Side-chain replacements in a nanobody modelled against HflX

The target is the 50S ribosomal subunit-associated GTPase HflX from Micromonospora, possibly a single domain of it: MLAGVDVALVGLFSAKDKEFGRKLDLLAASVEARGGHVVSRHVQRRGVSSGGVDKMATPFSRRTLLSPGKAREVADACRACGVGVAIFANPLTDHQRAVLNDMFGCLVISGEDLR

The starting binder is a 126-residue nanobody: QVQLQESGGGLVQAGGSLTLSCAVSGLIESINTVGWFRQAPGKEREFVAAIFLGFPFSYYTDSVKGRFTISRDNAKNTVFLQMNSLKPEDTAVYYCAAGSDFRIRKLFKPGNWDYWGQGTQVTVSS

Computed backbone of the complex, before any changes:
Amino acid sequence: MLAGVDVALVGLFSAKDKEFGRKLDLLAASVEARGGHVVSRHVQRRGVSSGGVDKMATPFSRRTLLSPGKAREVADACRACGVGVAIFANPLTDHQRAVLNDMFGCLVISGEDLR
Amino acid sequence: QVQLQESGGGLVQAGGSLTLSCAVSGLIESINTVGWFRQAPGKEREFVAAIFLGFPFSYYTDSVKGRFTISRDNAKNTVFLQMNSLKPEDTAVYYCAAGSDFRIRKLFKPGNWDYWGQGTQVTVSS
Repeated sequence: MLAGVDVALVGLFSAKDKEFGRKLDLLAASVEARGGHVVSRHVQRRGVSSGGVDKMATPFSRRTLLSPGKAREVADACRACGVGVAIFANPLTDHQRAVLNDMFGCLVISGEDLR
Repeated sequence: QVQLQESGGGLVQAGGSLTLSCAVSGLIESINTVGWFRQAPGKEREFVAAIFLGFPFSYYTDSVKGRFTISRDNAKNTVFLQMNSLKPEDTAVYYCAAGSDFRIRKLFKPGNWDYWGQGTQVTVSS
């Protein structure tokens, strides 16, 4: 399904999420099992107030999930590396995916779309 | 290799609807994307819409958003283009195309698509 496709992995994680590296490793393995090649990883960490966090951080943006600066950084990397698919460890709304498709210039999906 | 066969073209009045079909056969696992292009007389072939095989996602050129819908049947061998609210400007030969590229900016150029159908004429009268 992803044979010969260069893939970027993207994730927004709480600064308290100690498993984000393992989550990305599992996602990378899933990509490679489908014939894809992970060519970059982009992680944004978000600090949270004491007392409570999901393992996924609160979005910086409803449109892109990421901060505007980080989204541009990932977009530039995707263009420079010829990325065909960018895969978010986070779930994405349809609106976020459409905005990210345009910004990154490639297909943007979440990890749950690989099932 | 992959073979594409369009059908469903015809003459329709402005405001009407038409559904195009693209039967896909052969080595289907070698492609990732099926799309539609169109070519009006005297003009270059232009991108209309694409569906990404294996994912429930599609992409459309701006002039057809909200009017056209690309879809795939459950057998996954046929791709459809539902065309609603047709305008005389939609008059063209419509071509089915298949390729492997997921990069959205690459979809607009016919040269980035590996397989082509023979085309089906759509004529929208005023």

Numbering is sequential along each chain and follows no antibody scheme. The site centres on the target strand L107 to I109 and the loop before it, flanked by the N-terminus, the V83 to V85 segment and helical residues such as R97 and N101. The binder covers it with CDR2 and CDR3. All structures and outcomes here are predictions, with no experimental affinity measurements behind them. Each mutant is made from, and compared with, the best design so far, called the working design.

The first mutant carries F57T and I104D. Binder F57, in CDR2, lies against target R97, L107, I109 and D113. Binder I104, in CDR3, contacts target N101, G105 and C106 and pairs its backbone with G105. With both in place, the binder is predicted to greatly underperform the working design. No reliable pose emerges. Losing a ring or placing a charge beside backbone carbonyls could each be responsible.

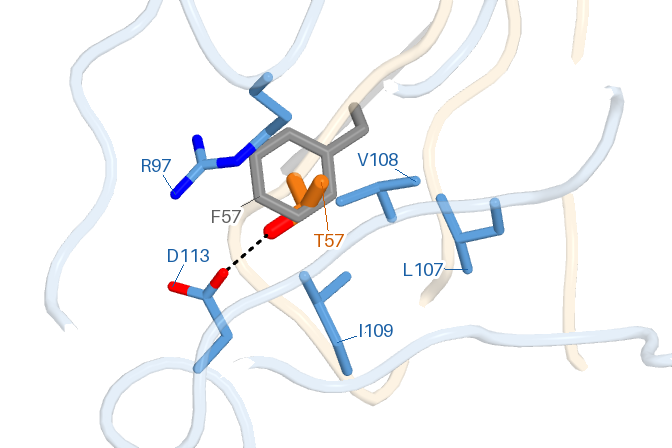
F57T with target R97, L107, V108, I109 and D113; in close-ups the old side chain is gray, the new one orange and target residues blue. Only one of the repeated predictions is pictured each time, with dashes for its possible hydrogen bonds; the text goes by what most predictions agree on, which may be fewer bonds.

N32H replaces a CDR1 residue that grazes target M1 and V5, and Y59H a CDR2 residue that grazes target D102. This mutant yields roughly unchanged predicted affinity and is not kept. Binder H32 hydrogen-bonds to the backbone of target A3, binder R105 gains a bond to the backbone of target F104, and H59 has no lasting contact. These peripheral changes seem to matter little, or to cancel.

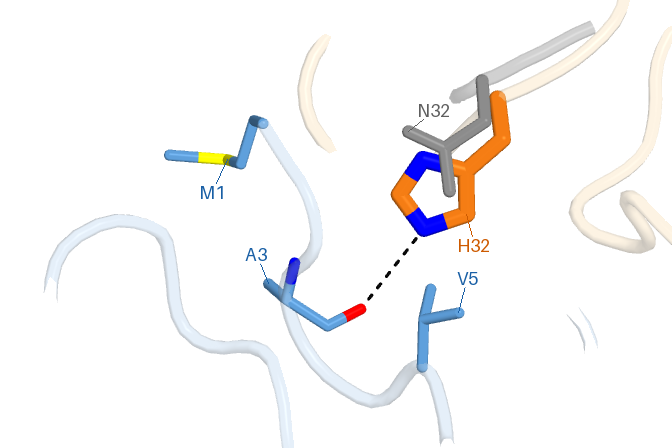
N32H with target M1, A3 and V5.

F52L alters a CDR2 ring resting on target L107, and Y59E the tyrosine near target D102. After these replacements, the predicted affinity is much lower. The binder cannot be placed with confidence. Leucine may cover L107 less well, and glutamate may be repelled by D102.

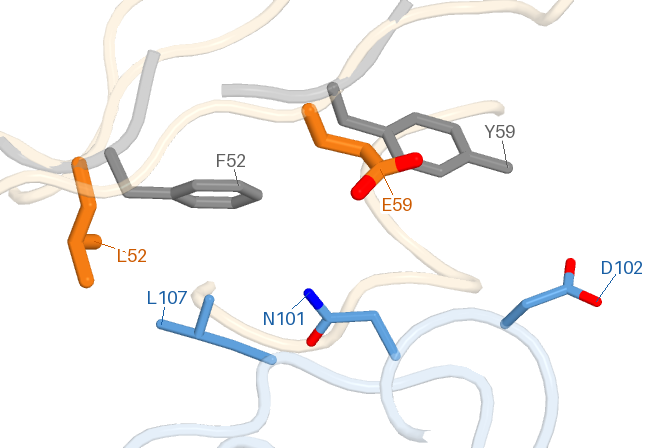
F52L and Y59E with target N101, D102 and L107.

The next mutant combines E29S, F102Y and I104T. Binder E29, in CDR1, has no lasting contact. Binder F102, in CDR3, sits on target V5, G84, V85 and L107 and pairs its backbone with L107, while binder I104 lies along the target's G105 loop. With these in place, the binder is predicted to far outperform the working design, and succeeds it. Y102 keeps the ring's contacts and adds a hydrogen bond to the backbone of target M1. T104 hydrogen-bonds to the backbone of target N101, G105 and C106, and S29 stays clear of the target. The new hydroxyls probably satisfy exposed backbone groups with little change in shape, though no single replacement can be credited.

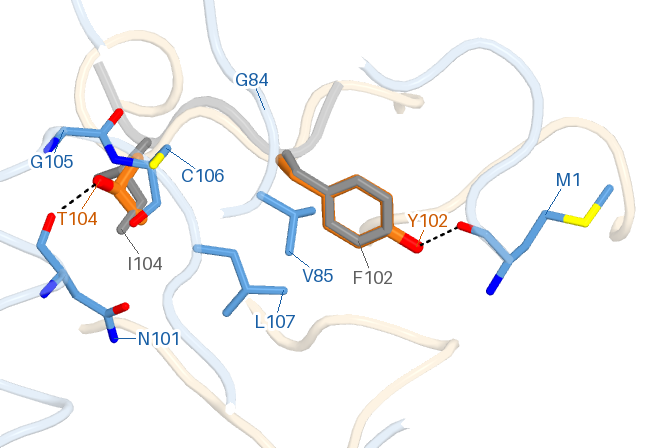
F102Y and I104T with target M1, G84, V85, N101, G105, C106 and L107.

S58Y changes a CDR2 residue without steady contacts, and T104H the threonine bonded to the target loop. The mutant shows a large predicted affinity loss. Y58 makes no steady contact either, and H104 only rests on target G105, without the threonine's hydrogen bonds. Binder Y59 also loses a bond to target D102, and binder R105 its backbone pairing with G105. The imidazole may be too bulky to let the loops meet.

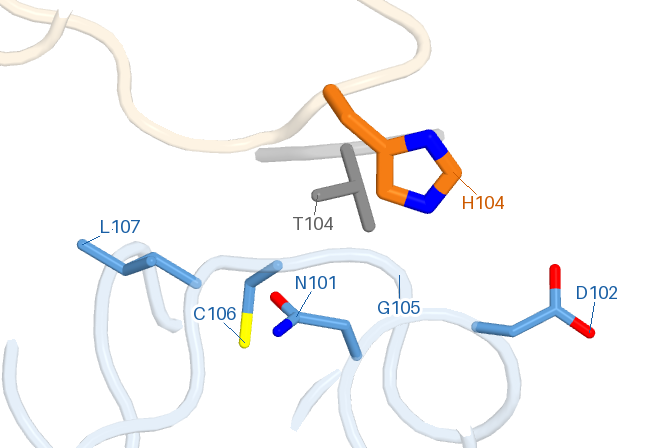
T104H with target N101, D102, G105, C106 and L107.

G54V fills out a CDR2 glycine that skims target M1, and R103K changes a CDR3 arginine lying on target V83. After both, the predicted affinity is far lower. V54 still only skims M1, while K103 contacts target G82, V83 and G84 and bonds to the G82 backbone. These contacts do not explain the loss; valine might strain a turn suited to glycine.

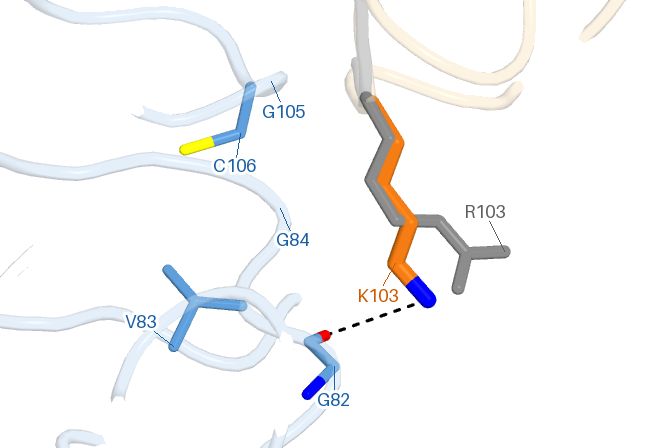
R103K with target G82, V83, G84, G105 and C106.

Y59H returns, paired with R103W. Binder Y59 now lies against target N101 and D102 and hydrogen-bonds to the latter, while binder R103 rests on target V83. With this pair in place, the binder is expected to fall far short of the working design. Its pose is unresolved. Histidine may cost more now that Y59 is engaged, or the rigid indole may not fit.

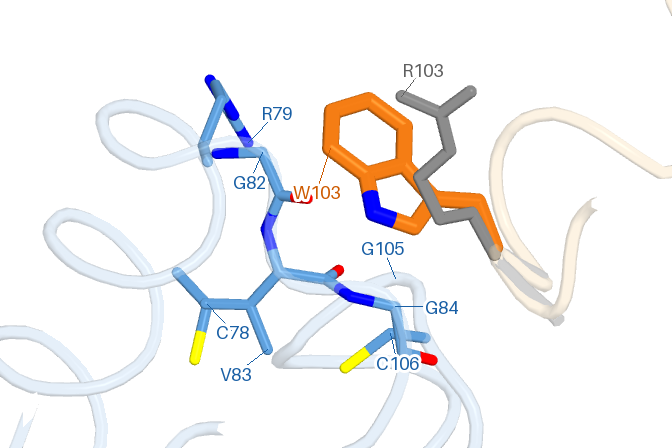
R103W with target C78, R79, G82, V83, G84, G105 and C106.

Y102K and T104Q replace the binder ring on target V5, V85 and L107 and the binder threonine on the G105 loop. The result is a large predicted affinity loss, with no dependable pose. Lysine would bring charge to a nonpolar patch, and glutamine is probably too long to reproduce the threonine's bonds.

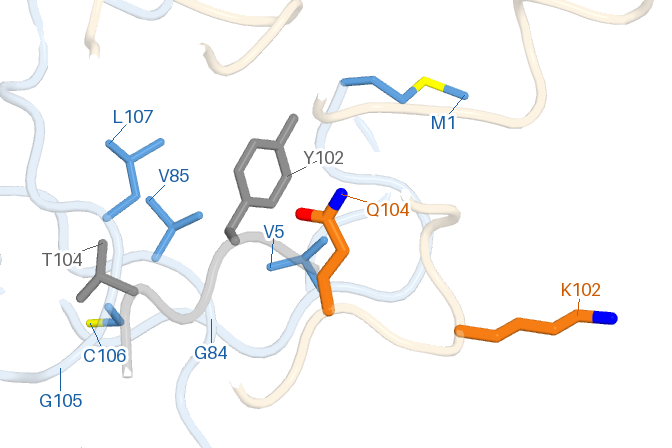
Y102K and T104Q, overlaid on the earlier design's pose, with target M1, V5, G84, V85, G105, C106 and L107.

Y102N changes the same ring, and R105N a CDR3 arginine that hydrogen-bonds to the backbone of target G105 and lies against the like-charged target R79. After these, the predicted affinity is much lower. No convincing complex forms in the model. Any relief of repulsion is presumably outweighed by lost packing.

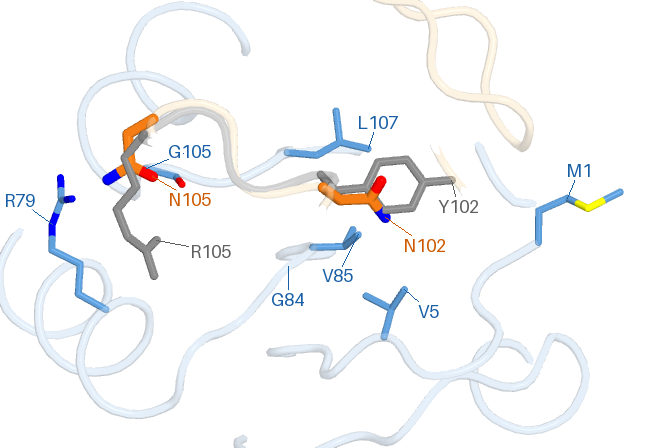
Y102N and R105N with target M1, V5, R79, G84, V85, G105 and L107.

Y59K replaces the tyrosine bonded to target D102, and R105H the arginine between target R79 and G105. With both in place, the binder is predicted to underperform the working design. K59 forms a salt bridge with D102 but loses the ring's packing, and H105 keeps the G105 bonds but leaves R79. The charges look more favorable, so the lost side-chain contact may matter more.

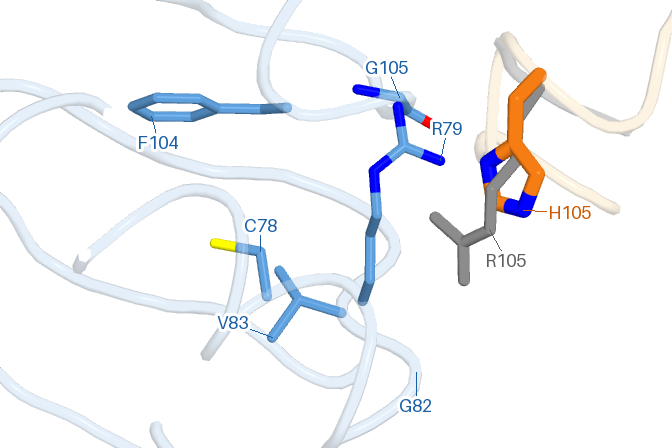
R105H with target C78, R79, G82, V83, F104 and G105.

G54I changes the glycine near target M1, and F55E a CDR2 ring covering target L2, L107 and I109. This mutant gives a large predicted affinity loss and no trustworthy pose. A carboxylate is a poor partner for those aliphatic side chains, although branching at binder position 54 may also contribute.

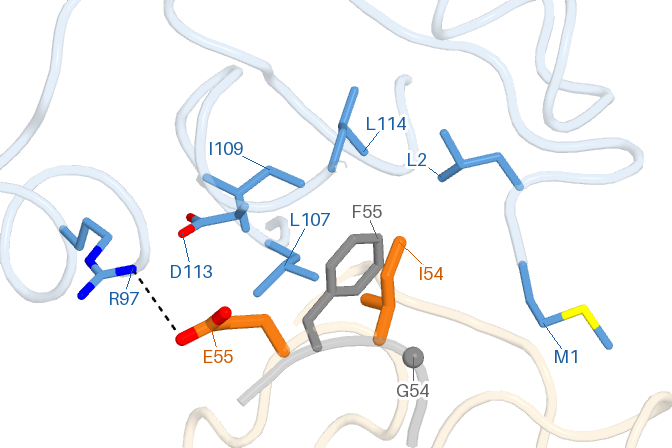
F55E and G54I with target M1, L2, R97, L107, I109, D113 and L114.

F57Q alone replaces the ring lying on target R97, L107, I109 and D113. After it, the predicted affinity is higher, and the mutant becomes the working design. Q57 still contacts R97 and L107 and adds a hydrogen bond to the backbone of target V108. This partly polar strand edge appears to suit an amide long enough to reach it.

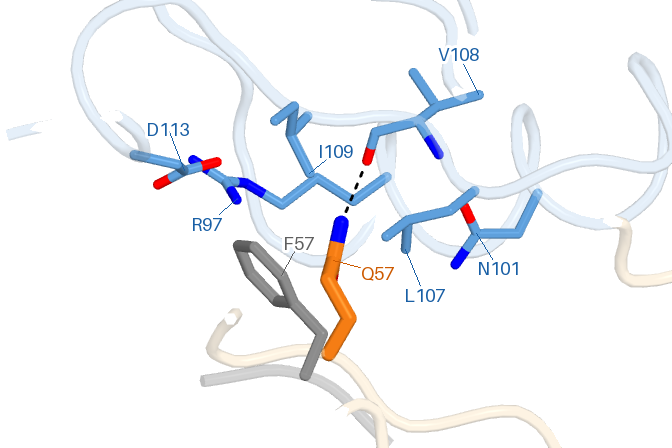
F57Q with target R97, N101, L107, V108, I109 and D113.

I31V in CDR1, with K109R and N112S in CDR3, alters binder residues that have no steady target contact. With these in place, the binder is predicted to trail the working design. The new residues also stay off the target, but a salt bridge from binder K65 to target D102 disappears. The effect is presumably indirect.

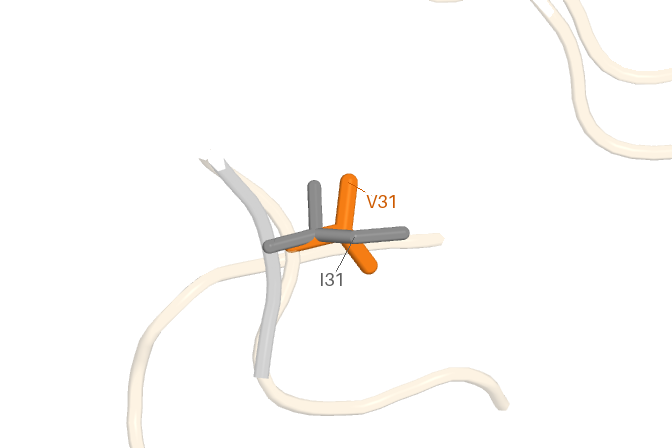
I31V, with no target residue near enough to be drawn.

G54K alone lengthens the CDR2 glycine, which at this stage has no lasting contact. The mutant shows a predicted affinity loss. K54 only brushes target M1, perhaps too little to repay the loss of glycine's backbone freedom.

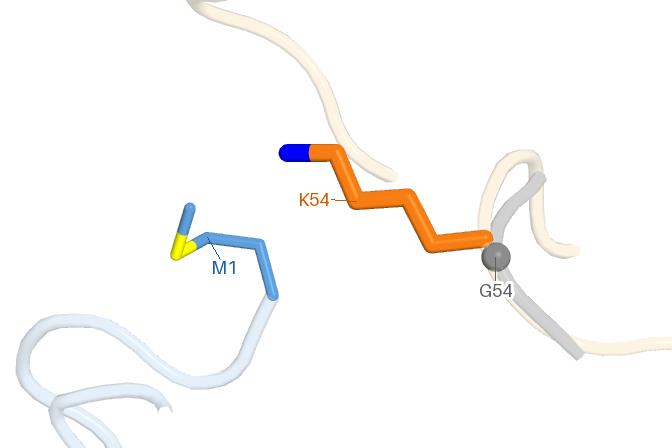
G54K with target M1.

F52Y adds a hydroxyl to the binder ring on target L107. After this replacement, the predicted affinity is far lower. Y52 still contacts L107, but the bridge from binder K65 to target D102 is lost. The hydroxyl may lack room or a partner, though the contacts hardly account for so large a drop.

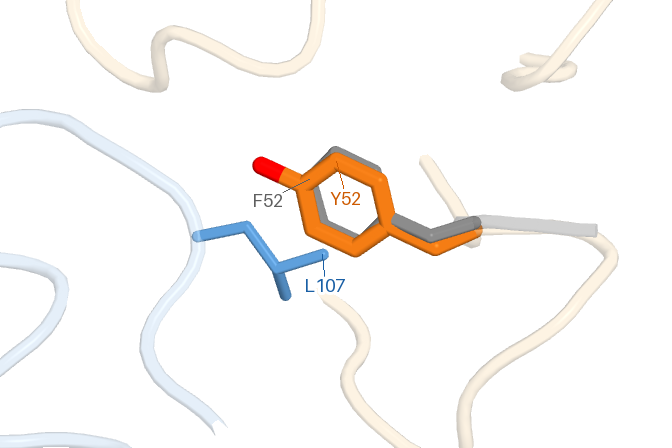
F52Y with target L107.

G54K is now combined with F108V in CDR3; neither original binder residue holds a steady target contact. With both in place, the binder is predicted to outperform the working design, and both are carried forward. K54 settles against target M1, binder Q57 gains a hydrogen bond to target R97, and binder V108 stays off the target. Since G54K alone was unfavorable, F108V makes the difference in this background, possibly by changing how the loops sit.

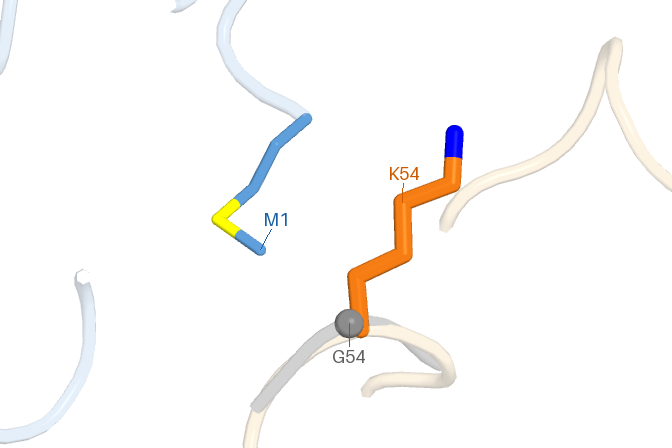
G54K with target M1.

P56K, R103Q and T104L are made together. Binder P56, in CDR2, grazes target D113, binder R103 lies on target V83 and G84, and binder T104 bonds to the G105 loop. The mutant gives a large predicted affinity loss. K56 has no steady contact, and Q103 bonds to the backbone of target G82. L104 keeps the backbone pairing with G105 but cannot make the hydroxyl's bonds. Binder F55 also leaves target L2, and binder Y59 loses its bond to target D102, suggesting a wider shift.

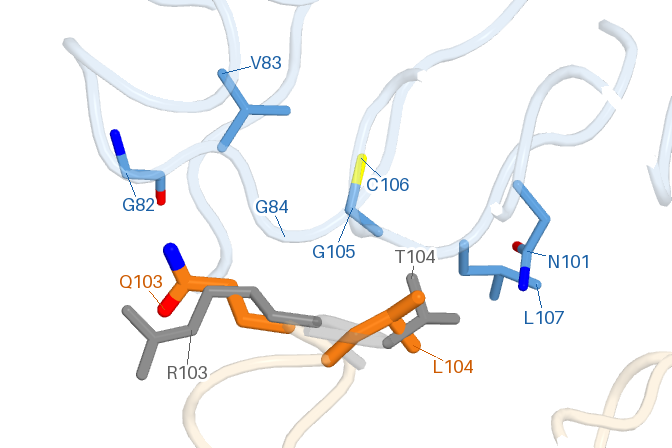
R103Q and T104L with target G82, V83, G84, N101, G105, C106 and L107.

Q57T, Y102F and R105T replace binder residues that hydrogen-bond to target R97 and V108, to M1, and to G105, respectively. After these, the predicted affinity is much lower. T57 touches only target L107, F102 keeps its packing but loses the M1 bond, and T105 retains backbone pairing with G105 without the arginine's additional bond. The combined loss of polar contacts is a likely cause.

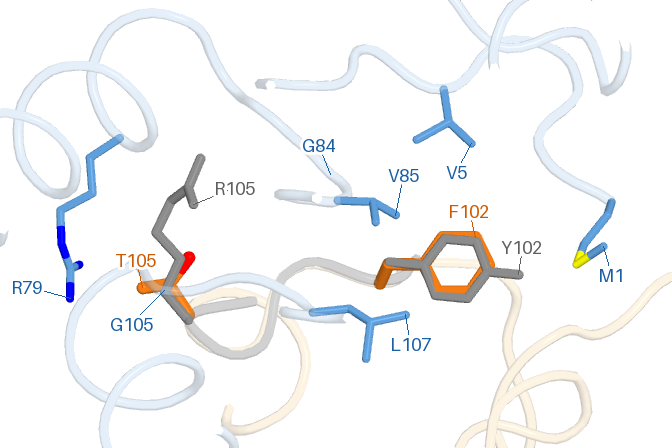
Y102F and R105T with target M1, V5, R79, G84, V85, G105 and L107.

The best design carries E29S, G54K, F57Q, F102Y, I104T and F108V. It has a confidently modelled interface and is predicted to bind far better than the start: QVQLQESGGGLVQAGGSLTLSCAVSGLISSINTVGWFRQAPGKEREFVAAIFLKFPQSYYTDSVKGRFTISRDNAKNTVFLQMNSLKPEDTAVYYCAAGSDYRTRKLVKPGNWDYWGQGTQVTVSS

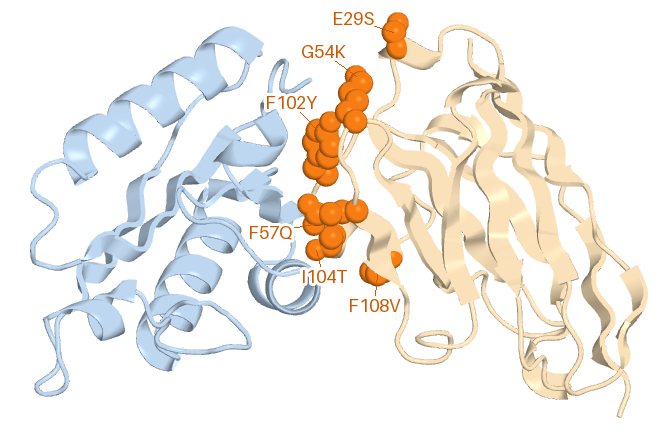
The final complex, with the target pale blue, the binder pale orange and side chains that differ from the start as orange spheres.

For this target, the predictions favor aromatic cover of the nonpolar surface around L107, bordered by hydrogen bonds to exposed backbone. On the binder, that means phenylalanine at 52 and 55, and tyrosine at 102 to reach target M1. Binder position 104 does best with a compact threonine against the G105 loop, 57 with a glutamine reaching target R97 and V108, and 59 with a tyrosine against target D102. Arginine remains preferred at binder 103 and 105, despite the nearby target R79, and lysine at 54 is favored only together with valine at 108.

The predictions disfavor a hydroxyl on the binder's ring at 52, charged or small polar residues in place of the rings at 55 and 102, bulkier or acidic residues at 104, and branched residues at 54. Most of these preferences rest on combined replacements and are therefore tentative, and an added hydrogen bond or salt bridge does not by itself ensure a predicted gain.